Scientist: The starting design is a nanobody against triosephosphate isomerase from Mycoplasma.

Target sequence: MASGKRIIGNLKMNFMRHELNYYFLELKKKFQNETPEHSLGLAVPYIYLEKTAEQLESAIQLLAQDVHHLEKGAYTSSISAPQLSSINVRSTLIGHSECRALGQTAEIISEKVRIAILNGFNVVYCCGKSPLTEIKKELFFINSANLDKLSIAFEPLSAIGSGSAMPPELVEKQLEEIKSLVMEMWGEPGRKVPLLYGGSVSKTNYKSFLALSTCDGILVGSASLNIDSLWEMAMNR

Starting nanobody: QVQLQESGGGLVQAGGSLRLSCAASGSIADFFSVGWYRQAPGKQREFVAISSIRDIEYAGSVKGRFTISRDNAKNTVYLQMNSLEPEDTAVYYCNVNTNWFLYWGQGTQVTVSA

Here is the predicted structure of the unmutated complex.
């Protein structure tokens, strides 16, 4: 039986409550009628996570879009890993370029990954500006025994929100370099770290990325806001 | 890589019961979800049951008759099937979602005779 690959829809800062409720109900209907080839996850805004954890189709993984680097304290506006765990959310994106653009430093990103893993979270670590440098600097501390909690999403800055994805052959080259680096850092356990591509992925180009042997999945932004587009990608149509 | 092996299928008369097992090569306590799907000849694979970290769900056609469970110590997922009907005839597949990837077993045949 062949395994599917990983598709993560990053909803970013989208949907009013009613729109998201409709979105989830329609996804549940699709799962009732068909079985997707690829696995699905959704990264959902903080304010919707608790309700989403109650409503979302059981087969879809739920992720937060970020997490604080400390577990509690005087950090007004922030959400911690223990708080997310208390509403049954145990996966998150960390280091997305939009978070970095708001001032998250390499030290902060590194500590977010550390704290999330210590709290038993699955982490989708995002890089893209200088991926090899970012990975080395921000992930060096991870014990190889905890790599089963890590995946790495490569989103080149030129491709994010631009409507123009990086050509697949260049993506393959970059993912091969990332794979070589993680194997150098952690040996054979590093080979198992899933690698994802993101940046202007859509129903018209996703197959090109999923066909790459070095690409284990995709991180989808604006195209994931359309239910039919997301579903076409999950079905591998 | 997770390897899955189903067992417990066979021929049973309508109204009977079967218990399917799915042995996993990894710790099922760590998986996001475990589930059962089935495929009848000429039809698409369809959902039967899932046990995720959030909840347990069943397809409407099996609710009340089938029960998914797991034994974390044995790394085994079960599907207890009661009150079997001829339309339950299919190859039954277990699957797991490890939070990153979806893995499927080879399937086990269930045949329900009238």
């Amino acid at each position: 039986m062949a395994s599917g690959k990983r598709i993560i829809g990053n909803l970013k800062m989208n949907f009013m409550r009613h729109e998201l409720n409709y979105y989830f109900l329609e996804l549940k209907k699709k799962f009732q009628n068909e079985t997707p080839e690829h696995s699905l996850g959704l990264a959902v805004p903080y304010i919707y996570l608790e309700k989403t954890a109650e409503q979302l189709e059981s087969a879809i993984q739920l992720l937060a879009q970020d997490v604080h680097h400390l577990e509690k304290g005087a950090y007004t506006s922030s959400i911690s890993a223990p708080q997310l765990s208390s509403i049954n959310v145990r996966s998150t994106l960390i280091g997305h370029s939009e978070c970095r653009a708001l001032g998250q430093t390499a030290e902060i990103i590194s500590e977010k990954v550390r704290i999330a893993i210590l709290n038993g979270f699955n982490v989708v670590y995002c890089c893209g500006k200088s991926p090899l440098t970012e990975i080395k600097k921000e992930l060096f501390f991870i014990n190889s025994a905890n790599l089963d909690k890590l995946s790495i999403a490569f989103e080149p800055l030129s491709a994010i929100g631009s409507g123009s994805a990086m050509p697949p052959e260049l993506v393959e080259k970059q993912l091969e370099e990332i794979k070589s680096l993680v194997m150098e850092m952690w040996g054979e356990p590093g080979r198992k770290v899933p690698l994802l591509y993101g940046g202007s992925v859509s129903k018209t180009n996703y197959k090109s990325f999923l066909a790459l042997s070095t690409c284990d999945g995709i991180l989808v932004g604006s195209a994931s806001l359309n239910i039919d587009s997301l579903w076409e990608m999950a079905m591998n149509r | 890589q997770v390897q899955l092996q189903e067992s417990g299928g066979g021929l049973v008369q309508a109204g009977g019961s079967l218990r399917l097992s799915c042995a996993a090569s990894g710790s099922i306590a760590d998986f996001f979800s475990v589930g059962w799907y089935r495929q009848a000849p000429g039809k698409q694979r369809e959902f039967v049951a899932i046990s995720s970290i959030r909840d347990i769900e069943y397809a409407g056609s099996v609710k009340g008759r089938f029960t998914i469970s797991r034994d974390n110590a044995k790394n085994t997922v079960y599907l207890q099937m009661n009150s079997l009907e001829p339309e339950d005839t299919a190859v039954y597949y277990c699957n797991v979602n490890t939070n990153w990837f979806l893995y499927w077993g080879q399937g086990t045949q269930v045949t329900v005779s009238a």

With residues numbered sequentially along each chain, not by an antibody scheme, how does it sit?

Colleague: All the structures and effects on binding here come from computation, with nothing measured. The binder's CDR2 lies along the target's stretch from A53 to I60, and F32 of CDR1 rests on target A59, I60 and Q61. CDR3 reaches target strand residues including Q61, N122 and L150, along with P194. The framework meets target T35.

Scientist: What happens with N99->H + Y103->Q? In CDR3, N99 hydrogen bonds to target Q61 and lies against N122, while Y103 only grazes target S3.

Colleague: Predicted affinity decreases sharply. The mutant cannot be placed reliably on the target, so there are no new contacts to read. A histidine ring may fit poorly where the small amide bonds, but the two effects cannot be separated.

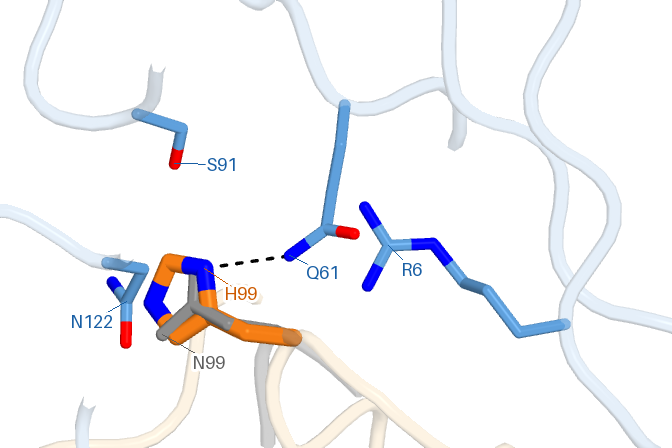
N99->H near target R6, Q61, S91 and N122, with the old side chain gray, the new one orange and target residues blue. Here and below, any dashes link polar atoms that lie close in one sampled model; the text follows the consensus of the predictions, so the two can differ.

Scientist: How about S52->L + Y103->K? S52, in CDR2, sits against target S58, and Y103 has that light touch on S3.

Colleague: This scores far below the starting design, and its position on the target is uncertain. Leucine could crowd the target loop where serine fits, though the lysine may also contribute.

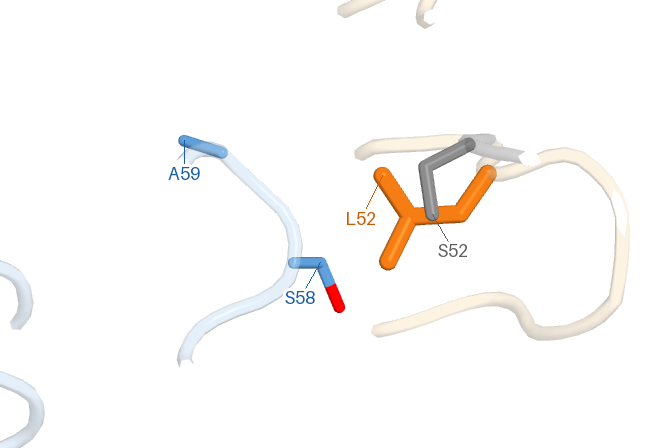
S52->L, laid onto the earlier design's pose, beside target S58 and A59.

Scientist: And I50->V alone? That CDR2 isoleucine rests on target S58 and A59.

Colleague: Predicted affinity is much lower, with no dependable binding mode. Valine is just one carbon shorter, so the fit may rely on isoleucine's full reach, although the contacts hardly explain so large an effect.

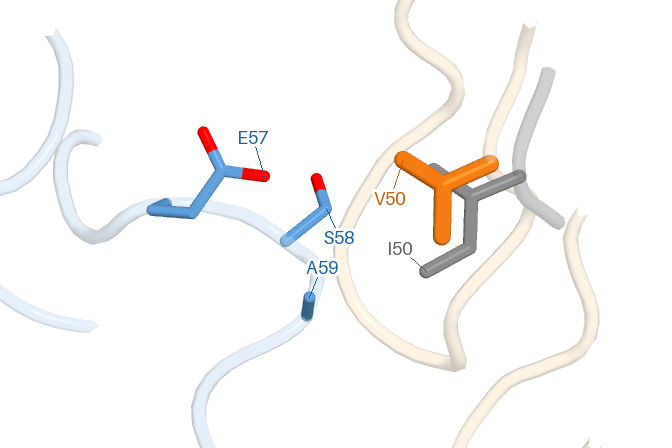
I50->V beside target E57, S58 and A59.

Scientist: What of E57->L + L102->H? The binder's E57, in CDR2, forms a salt bridge with target K28, and L102, in CDR3, bonds through its backbone to target S3.

Colleague: The pair is computed to be strongly unfavorable, and no trustworthy complex emerges. Leucine cannot keep the salt bridge, and histidine puts a polar ring in place of an aliphatic chain. Either might be responsible.

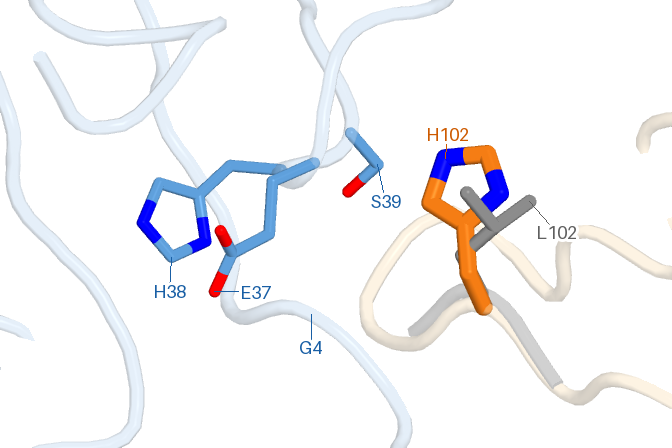
L102->H, laid onto the earlier design's pose, near target G4, E37, H38 and S39.

Scientist: Take N99->R + Y103->R, replacing the asparagine that bonds to target Q61 and the tyrosine beside S3.

Colleague: Predicted affinity decreases steeply, and the placement is unreliable. Long cationic side chains may be awkward near the target's R6 and K149, but that is only an inference.

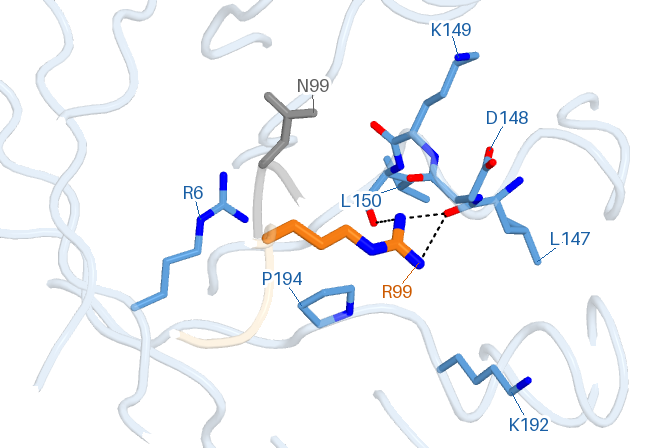
N99->R with target R6, L147, D148, K149, L150, K192 and P194.

Scientist: And F32->T + N99->R? Both old residues touch target Q61, and F32 also covers A59 and I60.

Colleague: The mutant scores far below the start, without a convincing orientation. Threonine gives up the aromatic surface, and arginine removes the short amide. Every mutant at 99 has lost so far, though always with a second substitution.

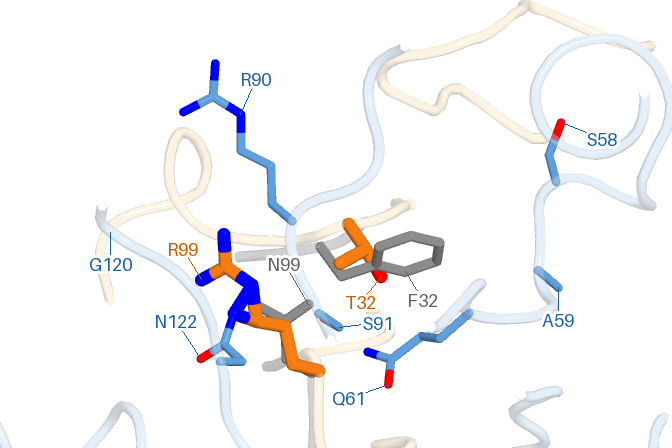
F32->T + N99->R near target S58, A59, Q61, R90, S91, G120 and N122.

Scientist: What about F32->Y + E57->R? That changes the ring on target A59 to Q61 and the glutamate paired with target K28.

Colleague: Predicted affinity increases, and this becomes the running best. Y32 stays against target I60 and Q61 and hydrogen bonds to the backbone of I60 and L62. The binder's R57 forms a salt bridge with the target's own E57 and bonds to S58, so the reversed charge finds a new partner. Binder N99 also gains a bond to target N122. Both substitutions add plausible interactions, and neither can take sole credit.

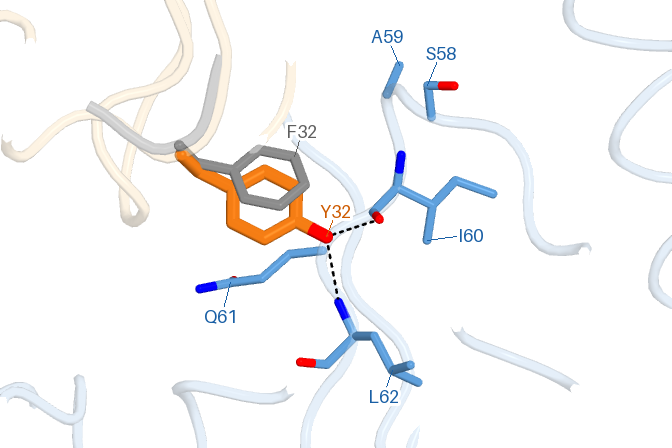
F32->Y beside target S58, A59, I60, Q61 and L62.

Scientist: From there, what does Y32->L + L102->F do? Y32 has those backbone bonds, while L102 pairs backbone to backbone with target S3 and leans on H38 and S39.

Colleague: Predicted affinity is far lower than for the running best, and the arrangement becomes uncertain. Leucine offers neither ring nor hydroxyl at 32, and phenylalanine may be too bulky at 102.

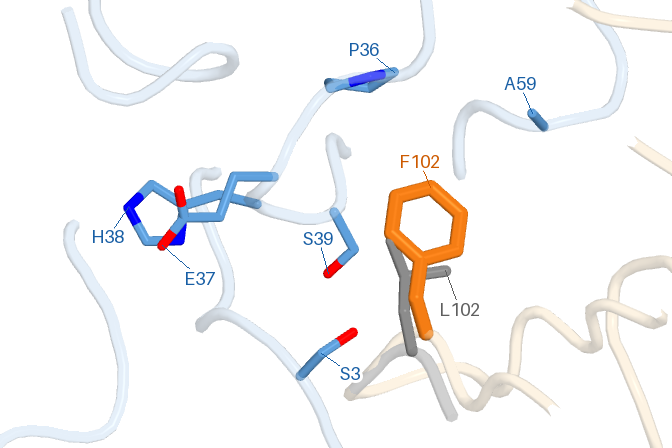
L102->F near target S3, P36, E37, H38, S39 and A59.

Scientist: And R54->N? This CDR2 arginine hydrogen bonds to the backbone of target A53, L56, E57 and I60, and lies against A53, L56 and L62.

Colleague: That single substitution is computed to be highly unfavorable, leaving no reliable pose. Arginine can reach into a turn and donate hydrogen bonds to several backbone carbonyls at once. Asparagine is probably too short to anchor the loop that way.

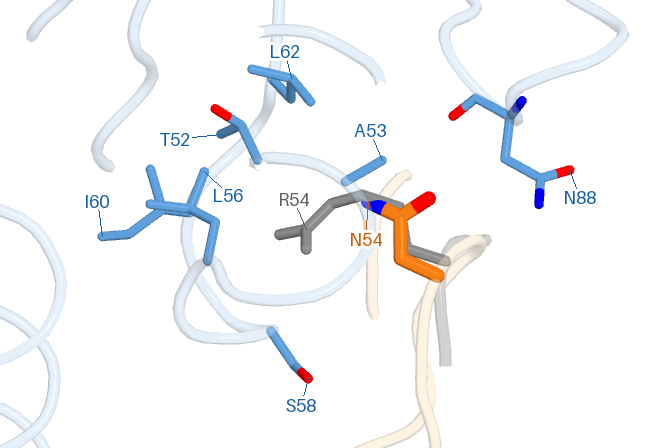
R54->N with target T52, A53, L56, S58, I60, L62 and N88.

Scientist: How does F101->G fare? The CDR3 phenylalanine contacts target K5, P194 and D216.

Colleague: Predicted affinity increases greatly, making it the running best. Glycine itself only brushes target G4, K5, R6 and S39, but the interface shifts around it. Binder D30 gains a salt bridge with target K149, and Y32 leaves I60 to hydrogen bond with R6 and Q61. Removing the ring, or freeing the backbone, probably lets the nanobody settle into a better fit.

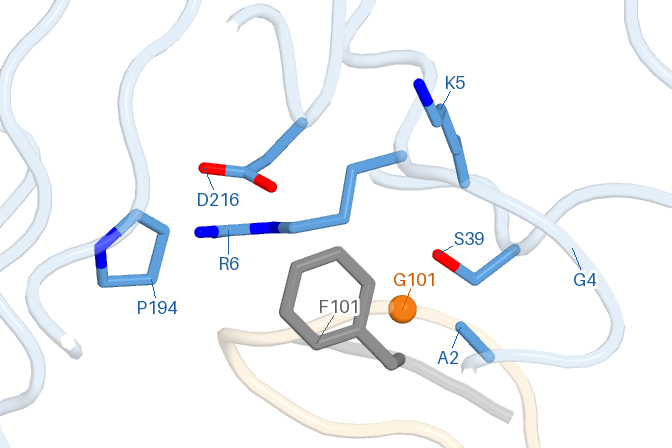
F101->G with target A2, G4, K5, R6, S39, P194 and D216.

Scientist: Then G101->H, at that light contact with target G4 to R6 and S39?

Colleague: It scores far below the running best. Histidine merely skims target G4, K5 and D216. Binder Y32 returns to target I60 and loses its bonds to R6 and Q61, and the D30 salt bridge disappears. That reversal supports the idea that a ring at 101 holds the interface in a poorer arrangement.

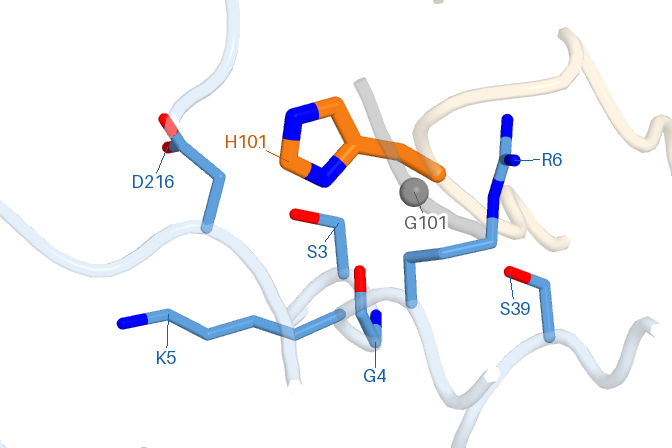
G101->H with target S3, G4, K5, R6, S39 and D216.

Scientist: What about W100->I + Y103->S? W100, in CDR3, lies on target D148 and P194 and bonds to the K192 backbone. Y103 now rests on target M1 and A2.

Colleague: Predicted affinity decreases. I100 keeps only P194, S103 has no lasting contact, and binder N99 loses its bond to target N122. New bonds form elsewhere, including binder N97 to target S39, but apparently do not make up for the lost aromatic surfaces and the indole's hydrogen bond.

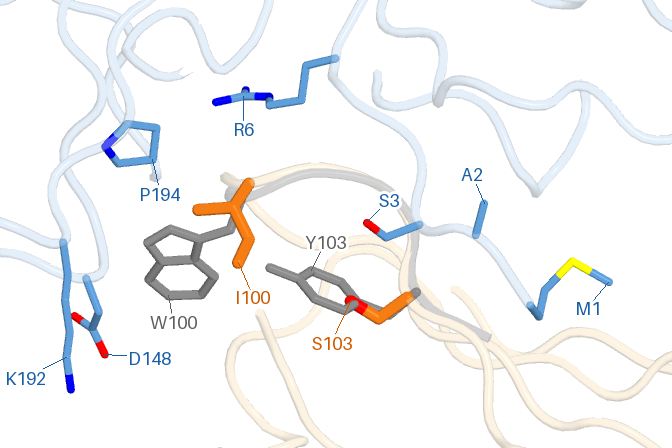
W100->I + Y103->S with target M1, A2, S3, R6, D148, K192 and P194.

Scientist: And D30->I + Y32->F? D30, in CDR1, pairs with target K149 but also sits near the like charge of D148. Y32 bonds to target R6 and Q61 and touches N122.

Colleague: Predicted affinity is higher, and both substitutions carry forward into the running best. I30 rests against target D148, and F32 against R6, Q61 and N122. Binder I53 picks up target N88, while N97 bonds to S39 and the L40 backbone. Relieving the repulsion may outweigh losing the salt bridge, though the pair is not separated. The hydroxyl at 32 seems dispensable in this setting.

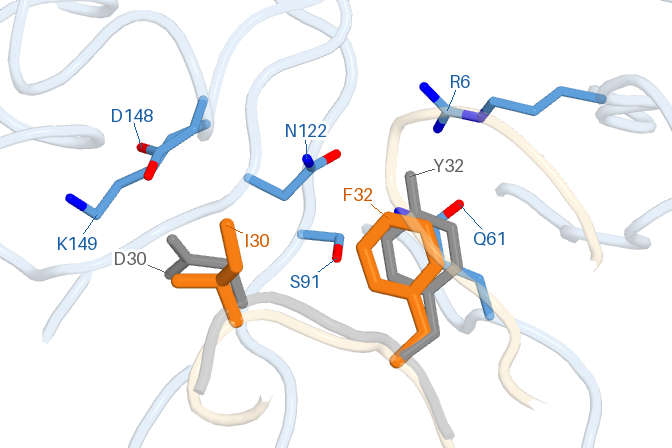
D30->I + Y32->F with target R6, Q61, S91, N122, D148 and K149.

Scientist: What comes of F32->I + Y103->K? F32 spans target R6, Q61 and N122, and Y103 is against S3.

Colleague: The combination is computed to be very unfavorable. I32 reaches only Q61, and K103 scarcely meets S3. Binder N97 and N99 lose their bonds to the backbone of target L40 and L150, respectively. A flat ring probably fills the site at 32 better than a branched chain, although the lysine may share the blame.

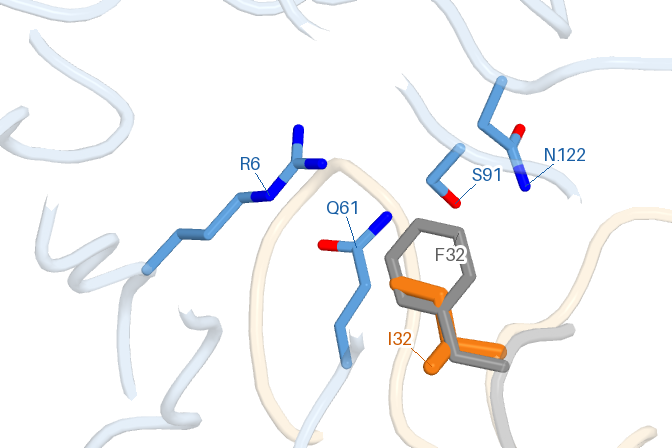
F32->I with target R6, Q61, S91 and N122.

Scientist: How about I30->W + L102->K? I30 touches target D148, while L102 now pairs with the G4 backbone and lies along H38 and S39.

Colleague: This scores below the running best. W30 bonds to target D148 and touches K149, and K102 keeps leucine's contacts while adding a bond to the P36 backbone. However, binder N97 loses its hydrogen bonds to target S39, L40 and A59. The longer side chains may gain local contacts at the expense of that network.

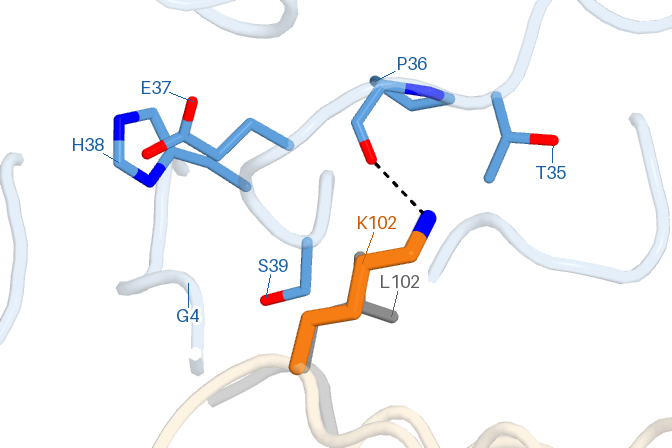
L102->K with target G4, T35, P36, E37, H38 and S39.

Scientist: And F32->Y + R57->A? F32 sits on target R6, Q61 and N122, and the binder's R57 engages target E57 and S58.

Colleague: Predicted affinity is lower. Y32 regains hydrogen bonds to target R6 and Q61, but A57 only brushes S58, and the salt bridge is gone. Binder N99 also loses a bond to target R6. Since tyrosine appears in earlier improved designs, losing the arginine is the likelier cause, though it is not isolated.

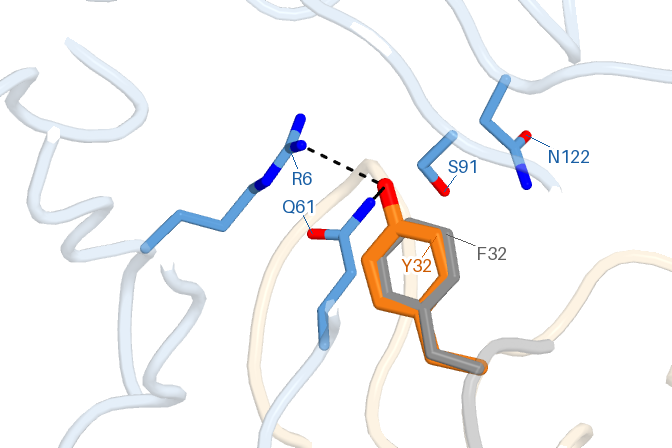
F32->Y with target R6, Q61, S91 and N122.

Scientist: Which design is best overall?

Colleague: The one carrying D30->I + E57->R + F101->G, with position 32 back at phenylalanine. Its predicted affinity is far higher than the start's, and its interface is modelled with confidence.

Its sequence: QVQLQESGGGLVQAGGSLRLSCAASGSIAIFFSVGWYRQAPGKQREFVAISSIRDIRYAGSVKGRFTISRDNAKNTVYLQMNSLEPEDTAVYYCNVNTNWGLYWGQGTQVTVSA

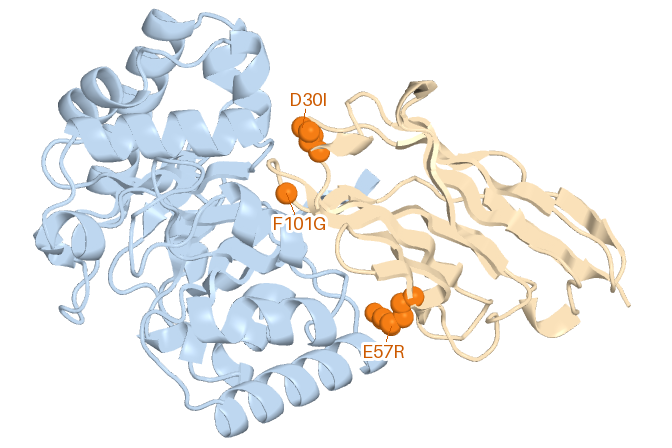
The whole final complex, with the target pale blue, the binder pale orange and side chains that differ from the start as orange spheres.

Scientist: So what does this target want from a binder?

Colleague: In CDR2, the predictions favor a long arginine at 54 for the target backbone between A53 and I60, and isoleucine at 50 against S58 and A59. In CDR3, they favor glycine at 101. Those preferences rest on single substitutions.

With less certainty, because the changes come in pairs, they favor an aromatic ring at 32 over target R6 and Q61, arginine at 57 facing the target's E57, and a moderate hydrophobic side chain at 30 beside D148. They also favor keeping serine at 52, tryptophan at 100 on target P194, leucine at 102 and tyrosine at 103, with the asparagines at 97 and 99 supplying hydrogen bonds.

They disfavor rings at 101, shorter side chains at 50 or 54, nonaromatic residues at 32, and added bulk that disturbs the asparagines' bonds, even when it makes new contacts of its own.